The target is ribonuclease VapC.

Target sequence: MPVVDASVVIDWVAPGVSATAPAVKFFDRLARASLEIAGPRLLLEEVSNALLSGVRRRRWSGAAADASHVLLLSLPVRLAADHRDLDRAWELARRYDNHPIYDMIYVALAERTATELVTADEALRRRLTHVDWIVGPDQAAI

Starting minibinder sequence: MTLRQMVAHELIQTAAAGPDGAEDVKRLANKLLDAGILDTFTKDEMDKLYLVIGHLIGLEDEQNRRDYEEFKRRYKARQ

Predicted complex (target, then binder):
């Protein structure tokens, strides 16, 4: 049950994503395997905010964002809310040049649960290049 | 993840693909119904699919509302 971040989820639920996008292919593999995903509670807020940002910036209509939000809330996501992840995320953020805490919450959750973190964020992967379980959607074990 | 999330994803992408998105969504929804793909969906799954379709086609339009209600009627007739 991989941990996913908002970059992967938005690349699937948003309108107008390419059928060849790595996140689309990743979700196809999850669907075929009947697998769930994991994330911190903040995952749903981040994706919801990205959908609203797209409406404000006219990337898609409010109606399309409404449909995407219904899909978001139907995803088989196991949400975590554990104070240990924030404490660990703080340590990680300090180690990696005061990196923003939100990314490190995903890293801490994947570390604690001994699972991959799947992220489409190239900058995050470059910063943590020696962590072999932080992968792009095209590199995920499934 | 199951076929039901994949179907919702495909409807969203269909709506976004071109200028006739609402008509394309209706066409795809009817194809899925006629192919029997929706026959295995639970009531909860179908309720969510109805919400997705309704948002994408725009139920403020009278013809879209009629087509939406006909789709729902045809689904129920298959059950």
């Amino acid at each position: 049950m991989p941990v996913v971040d908002a970059s992967v989820v938005i690349d699937w639920v948003a309108p107008g994503v390419s059928a060849t996008a790595p996140a689309v292919k990743f979700f196809d593999r999850l669907a075929r395997a009947s697998l769930e995903i994991a994330g911190p509670r903040l995952l749903l807020e981040e994706v919801s905010n990205a959908l609203l940002s797209g409406v404000r910036r006219r990337r898609w209509s409010g109606a399309a964002a409404d449909a995407s939000h219904v899909l978001l809330l139907s995803l088989p996501v196991r949400l975590a809310a554990d104070h240990r992840d924030l404490d660990r995320a703080w340590e990680l953020a300090r180690r990696y040049d005061n990196h923003p805490i939100y990314d490190m919450i995903y890293v801490a959750l994947a570390e604690r649960t001994a699972t991959e973190l799947v992220t489409a964020d190239e900058a995050l992967r470059r910063r943590l290049t020696h962590v072999d379980w932080i992968v792009g959607p095209d590199q995920a074990a499934i | 993840m199951t076929l039901r999330q994949m179907v919702a994803h495909e409807l969203i992408q269909t709506a976004a693909a071109g200028p006739d998105g609402a008509e394309d969504v209706k066409r795809l929804a009817n194809k899925l119904l006629d192919a029997g793909i929706l026959d295995t969906f639970t009531k909860d799954e179908m309720d969510k699919l109805y919400l997705v379709i309704g948002h994408l086609i725009g139920l403020e339009d009278e013809q879209n509302r009629r087509d939406y209600e006909e789709f729902k009627r045809r689904y129920k007739a298959r059950q």

All structures and effects on binding described here come from computation, not measurement.

What does Q13->Y + A16->Q + K48->N do to the starting binder?

Prediction: The modelled interaction gets much weaker. In the binder's first helix, Q13 hydrogen-bonds to the backbone of target loop residues A14, G16 and V17, while A16 rests against target P15. K48, in helix 3, only grazes the target. The candidate cannot be placed reliably, so the loss of Q13's bonds is just one possible cause. The starting sequence remains the working design.

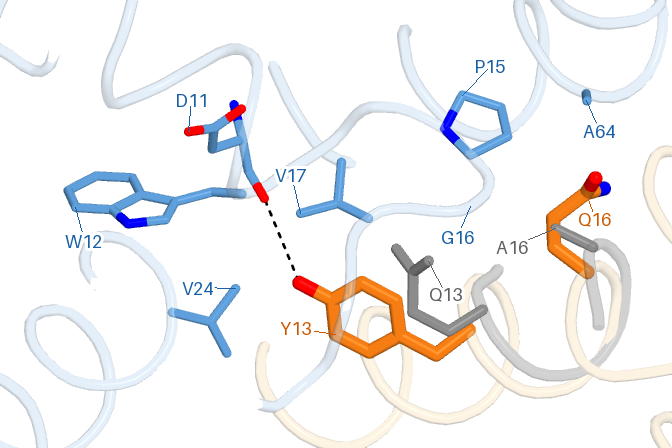
Q13->Y and A16->Q near target P15, G16 and V17, with old side chains gray, new ones orange and target residues blue. Only one of the repeated predictions is pictured each time, with dashes for its possible hydrogen bonds; the text follows the consensus of the predictions, so the two can differ.

How does M1->V + T2->V + I12->F fare?

Prediction: This candidate is predicted to bind far more weakly and is dropped. Binder M1, in the terminal loop, normally occupies a hydrophobic patch including target W12, F27 and L75. T2 is peripheral, while I12, in helix 1, nestles among target P15, A67 and L71. No dependable binding arrangement emerges, and no single mutation can be blamed.

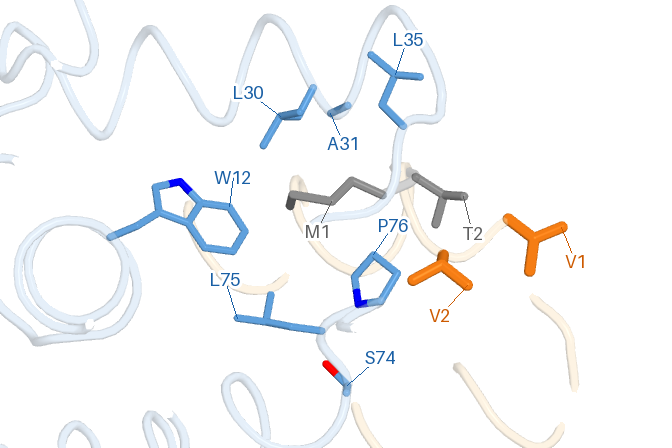
M1->V and T2->V overlaid on the earlier pose, near target W12, A31 and L75.

What happens with I12->Y alone?

Prediction: Modelled binding diminishes sharply, so I12 stays. The new contacts are uncertain, but the space among target P15, A67 and L71 probably suits a branched aliphatic side chain better than a large aromatic ring.

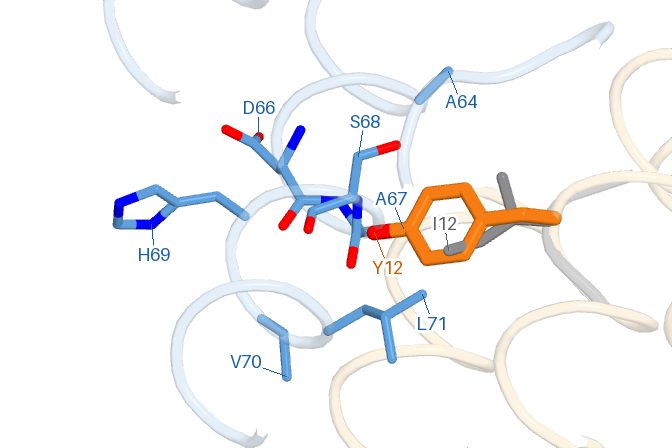
I12->Y overlaid on the earlier pose, beside target A67, S68 and L71.

What is the effect of H9->F, in helix 1?

Prediction: The modelled interaction becomes far weaker, and H9 is retained. Phenylalanine still touches target W12 and V24 and adds V17, but it cannot make histidine's hydrogen bond to the W12 backbone. Binder M1 also loses its backbone bond to target L35, and binder M6 leaves target A31. Hydrophobic contact apparently cannot replace the polar anchor.

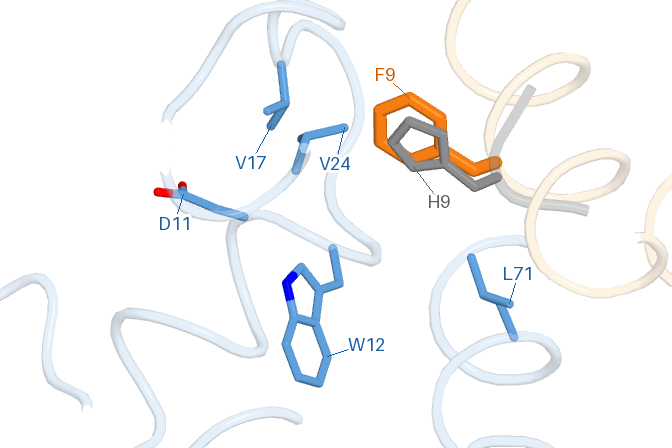
H9->F with target W12, V17 and V24.

How does Q5->R + M6->I + H9->Y, all in helix 1, compare?

Prediction: It is predicted to bind more weakly and is set aside. R5 preserves glutamine's bond to the target S74 backbone but leaves L71, and I6 loses methionine's contact with target A31. Y9 meets target W12, V17 and L71 without bonding to the W12 backbone. That missing bond may contribute, as with phenylalanine.

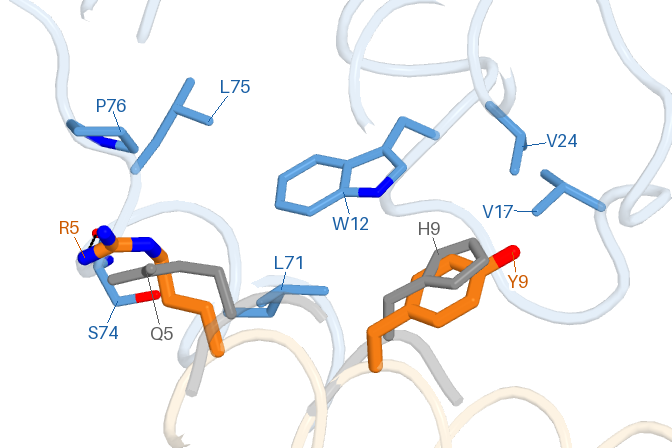
Q5->R and H9->Y with target W12, L71 and S74.

What follows from Q5->V on its own?

Prediction: The mutation is predicted to boost binding greatly, and it enters the working design. Glutamine touches target L71 and L75 and bonds to the S74 backbone, whereas valine keeps only the L71 contact in this model. A compact nonpolar group may suit these leucines better than an amide, though the contacts alone do not explain the gain.

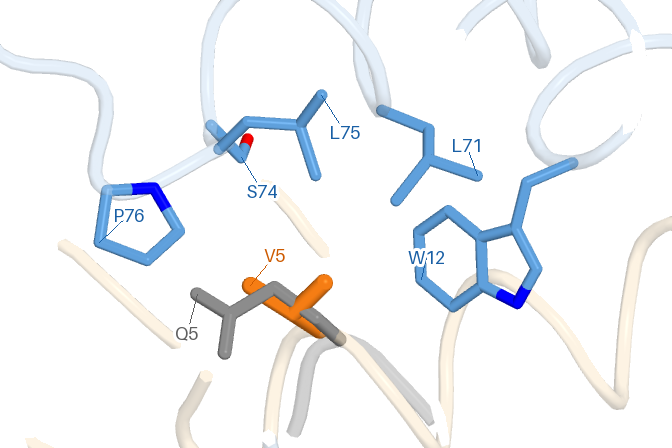
Q5->V beside target L71, S74 and L75.

Does M1->I + K48->H + V52->I change anything?

Prediction: Modelled binding stays about the same, and the mutations are not kept. In helix 3, H48 settles against target V70 and S74, and I52 extends beyond V70 to target A67 and L71. Meanwhile, I1 loses methionine's contacts with target I37 and L75. Gains and losses may cancel.

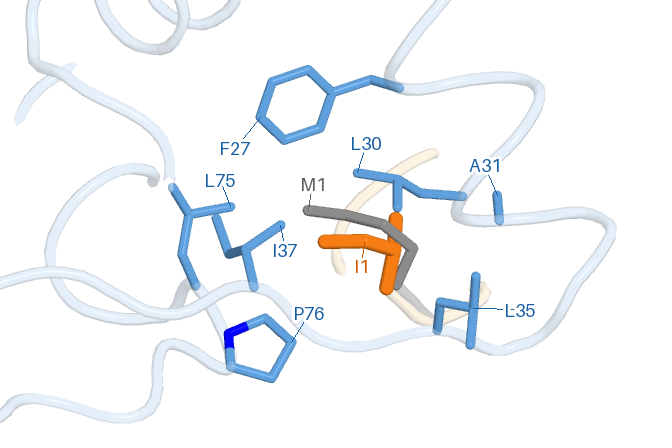
M1->I among target F27, L30, A31 and P76.

What about A77->E, in helix 4?

Prediction: The modelled interaction is essentially unchanged, so A77 remains. Neither side chain has a lasting contact with the target, which probably leaves the added charge with little influence.

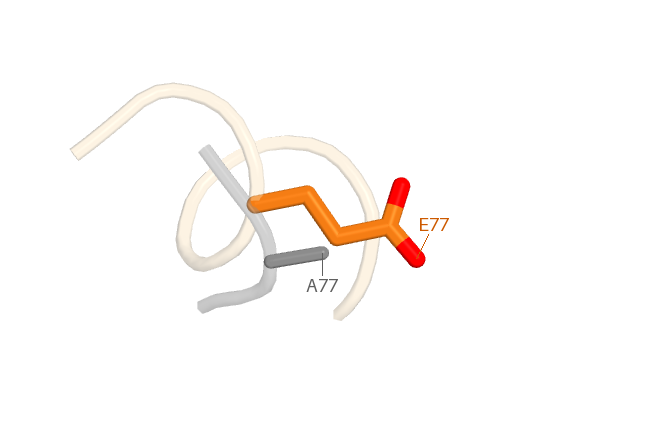
A77->E, with no target residue close enough to draw.

Where does M6->L + A8->Q + H9->R lead?

Prediction: This candidate is predicted to bind more tightly and becomes the working design. L6 trades methionine's contacts with target D28 and A31 for W12. Q8, also in helix 1, keeps alanine's contact with target L71 and adds a hydrogen bond to S74. R9 preserves the bond to the target W12 backbone while reaching V24 and L71. Long side chains with polar tips can both pack and bond, which may explain the gain, but the individual contributions are unresolved.

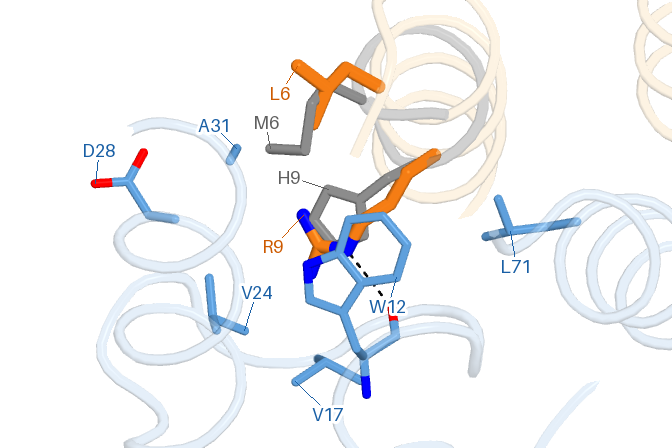
H9->R and M6->L with target W12, V24, A31 and L71.

How does the binder respond to V5->A + R9->H + L51->K?

Prediction: The modelled interaction gets weaker, and the working design stands. A5 touches target F27 but gives up valine's contacts with W12, L71, S74 and L75. H9 keeps the backbone bond yet loses target L71. In helix 3, charged K51 only brushes target V70, which leucine covers. Thinner hydrophobic packing is a plausible shared cause.

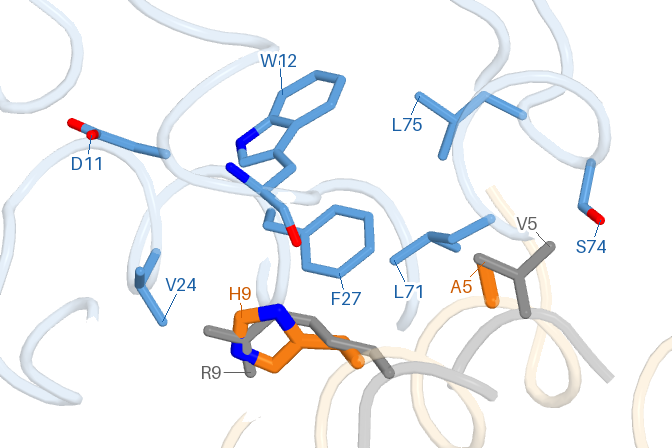
R9->H and V5->A with target W12, F27 and L71.

What does Q8->H do?

Prediction: Much weaker binding is expected, so Q8 stays. Histidine hardly reaches target L71 and S74, and glutamine's hydrogen bond disappears. Binder R4 also loses its bond to the target S74 backbone, and binder V5 parts from target L71 and L75. The rigid ring seems unable to match glutamine's reach and may unsettle its neighbours.

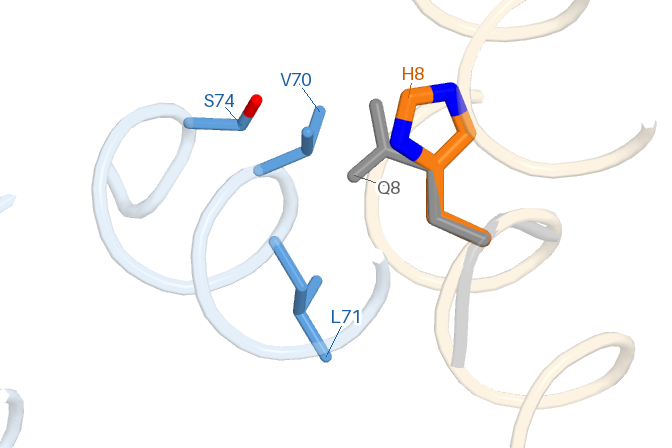
Q8->H beside target V70, L71 and S74.

Does E70->N, in the binder's fourth helix, matter?

Prediction: Computed binding holds roughly steady, and E70 is kept. The position makes no persistent target contact before or after, so its negative charge appears unimportant to the interface.

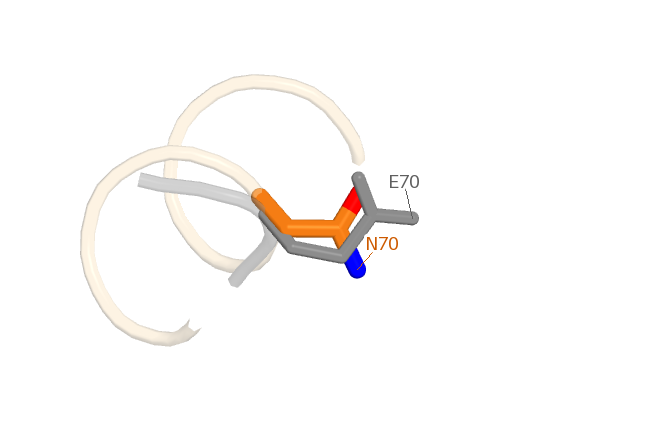
E70->N, with no target residue within drawing range.

What comes of K31->E, in the binder's second helix?

Prediction: The candidate is predicted to bind about as tightly as the working design and is not adopted. The charge reverses, but neither lysine nor glutamate engages the target steadily, which probably explains the indifference.

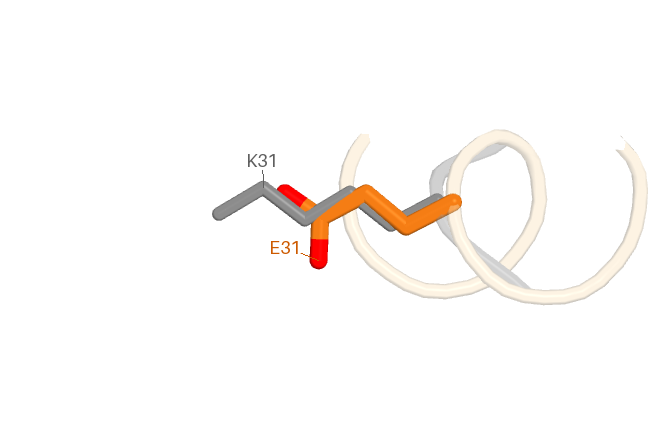
K31->E, with no target residue near enough to show.

How does I12->T + Q13->Y + H55->Y turn out?

Prediction: Together these mutations are predicted to diminish binding greatly, and they are discarded. Threonine puts a smaller, polar group at I12's hydrophobic site, and Y13 removes the amide that bonds to the target loop. Y55 enlarges a helix 3 residue that lies against target D66 and A67. With no trustworthy placement of the candidate, any of these could be responsible.

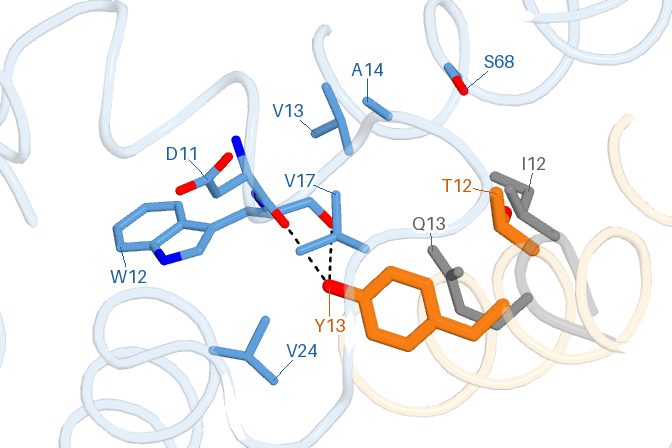
Q13->Y and I12->T with target W12, A14, V17 and S68.

What results from R4->L + R27->K + E45->D?

Prediction: The modelled interaction gets stronger, and all three mutations join the working design. In helix 1, L4 gives up arginine's bond to the target S74 backbone and merely skims that residue. Binder positions 27 and 45, in helices 2 and 3, keep their charges and still lack stable target contacts. Binder M1 also loses target L75, so the contacts do not account for the improvement.

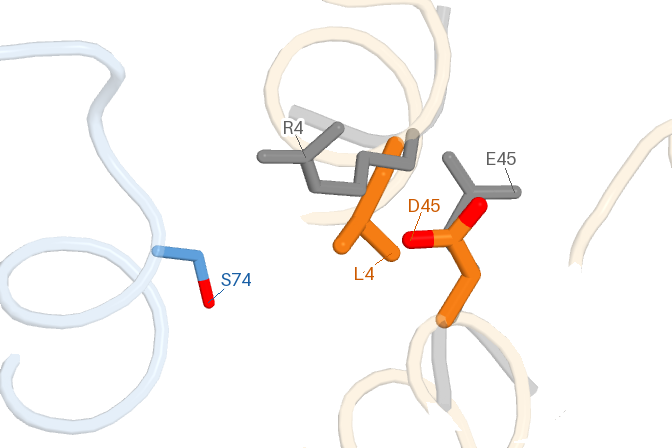
R4->L and E45->D, shown with target S74.

What is the outcome of L6->R + R9->E + K48->V?

Prediction: The candidate is predicted to bind much more weakly and is not carried forward. R6 abandons leucine's contact with target W12 and scarcely reaches A31, while V48 stays as peripheral as lysine. E9 still touches target W12 but loses the backbone bond, along with V24 and L71. A charged glutamate cannot donate a hydrogen bond to a backbone carbonyl, which is a likely contributor.

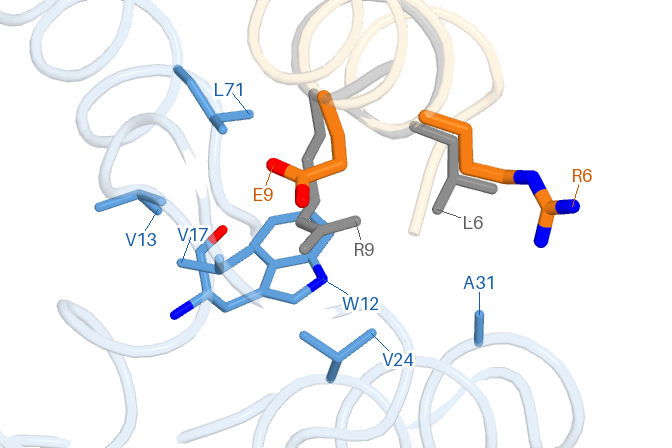
R9->E and L6->R with target W12, V24, A31 and L71.

The best design overall carries R4->L + Q5->V + M6->L + A8->Q + H9->R + R27->K + E45->D. It has a confidently modelled interface and is predicted to bind far more tightly than the starting binder.

Final sequence: MTLLVLVQRELIQTAAAGPDGAEDVKKLANKLLDAGILDTFTKDDMDKLYLVIGHLIGLEDEQNRRDYEEFKRRYKARQ

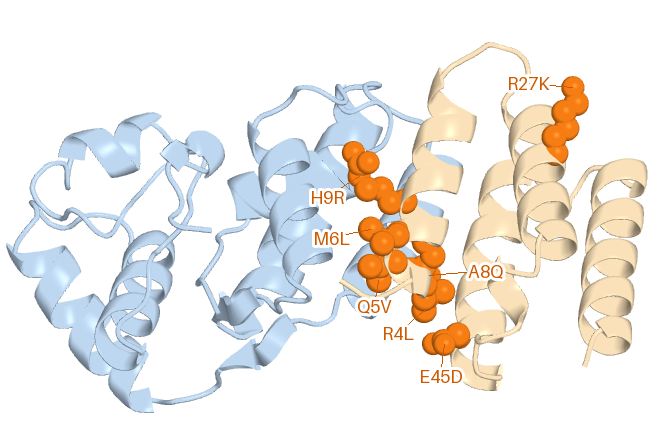
The final complex, with the target pale blue, the binder pale orange and side chains that differ from the start as orange spheres.

The predictions favor a binder whose first helix covers the hydrophobic surface around target W12, L71 and L75 while making well-placed hydrogen bonds. Valine at binder position 5 gives the clearest single gain. Position 8 favors glutamine, which reaches target S74, over histidine. Position 9 favors a donor to the target W12 backbone, with arginine in the best design, and position 12 favors isoleucine. Q13 bonds to the backbone of the target loop, although it is never mutated alone.

Around this core, the models retain binder M1 against target F27 and A31, and small A16 against target P15. Helix 3 supplies nonpolar L51, V52 and L56 for target V70 and A67, with H55 beside target D66.

The predictions disfavor aromatic rings at binder position 12, histidine at 8, and side chains at 9 that forfeit the backbone bond. Tyrosine at 13 and alanine or arginine at 5 are also suspect, though seen only in combinations. Single charge changes at binder positions 31, 70 and 77 leave predicted binding about the same.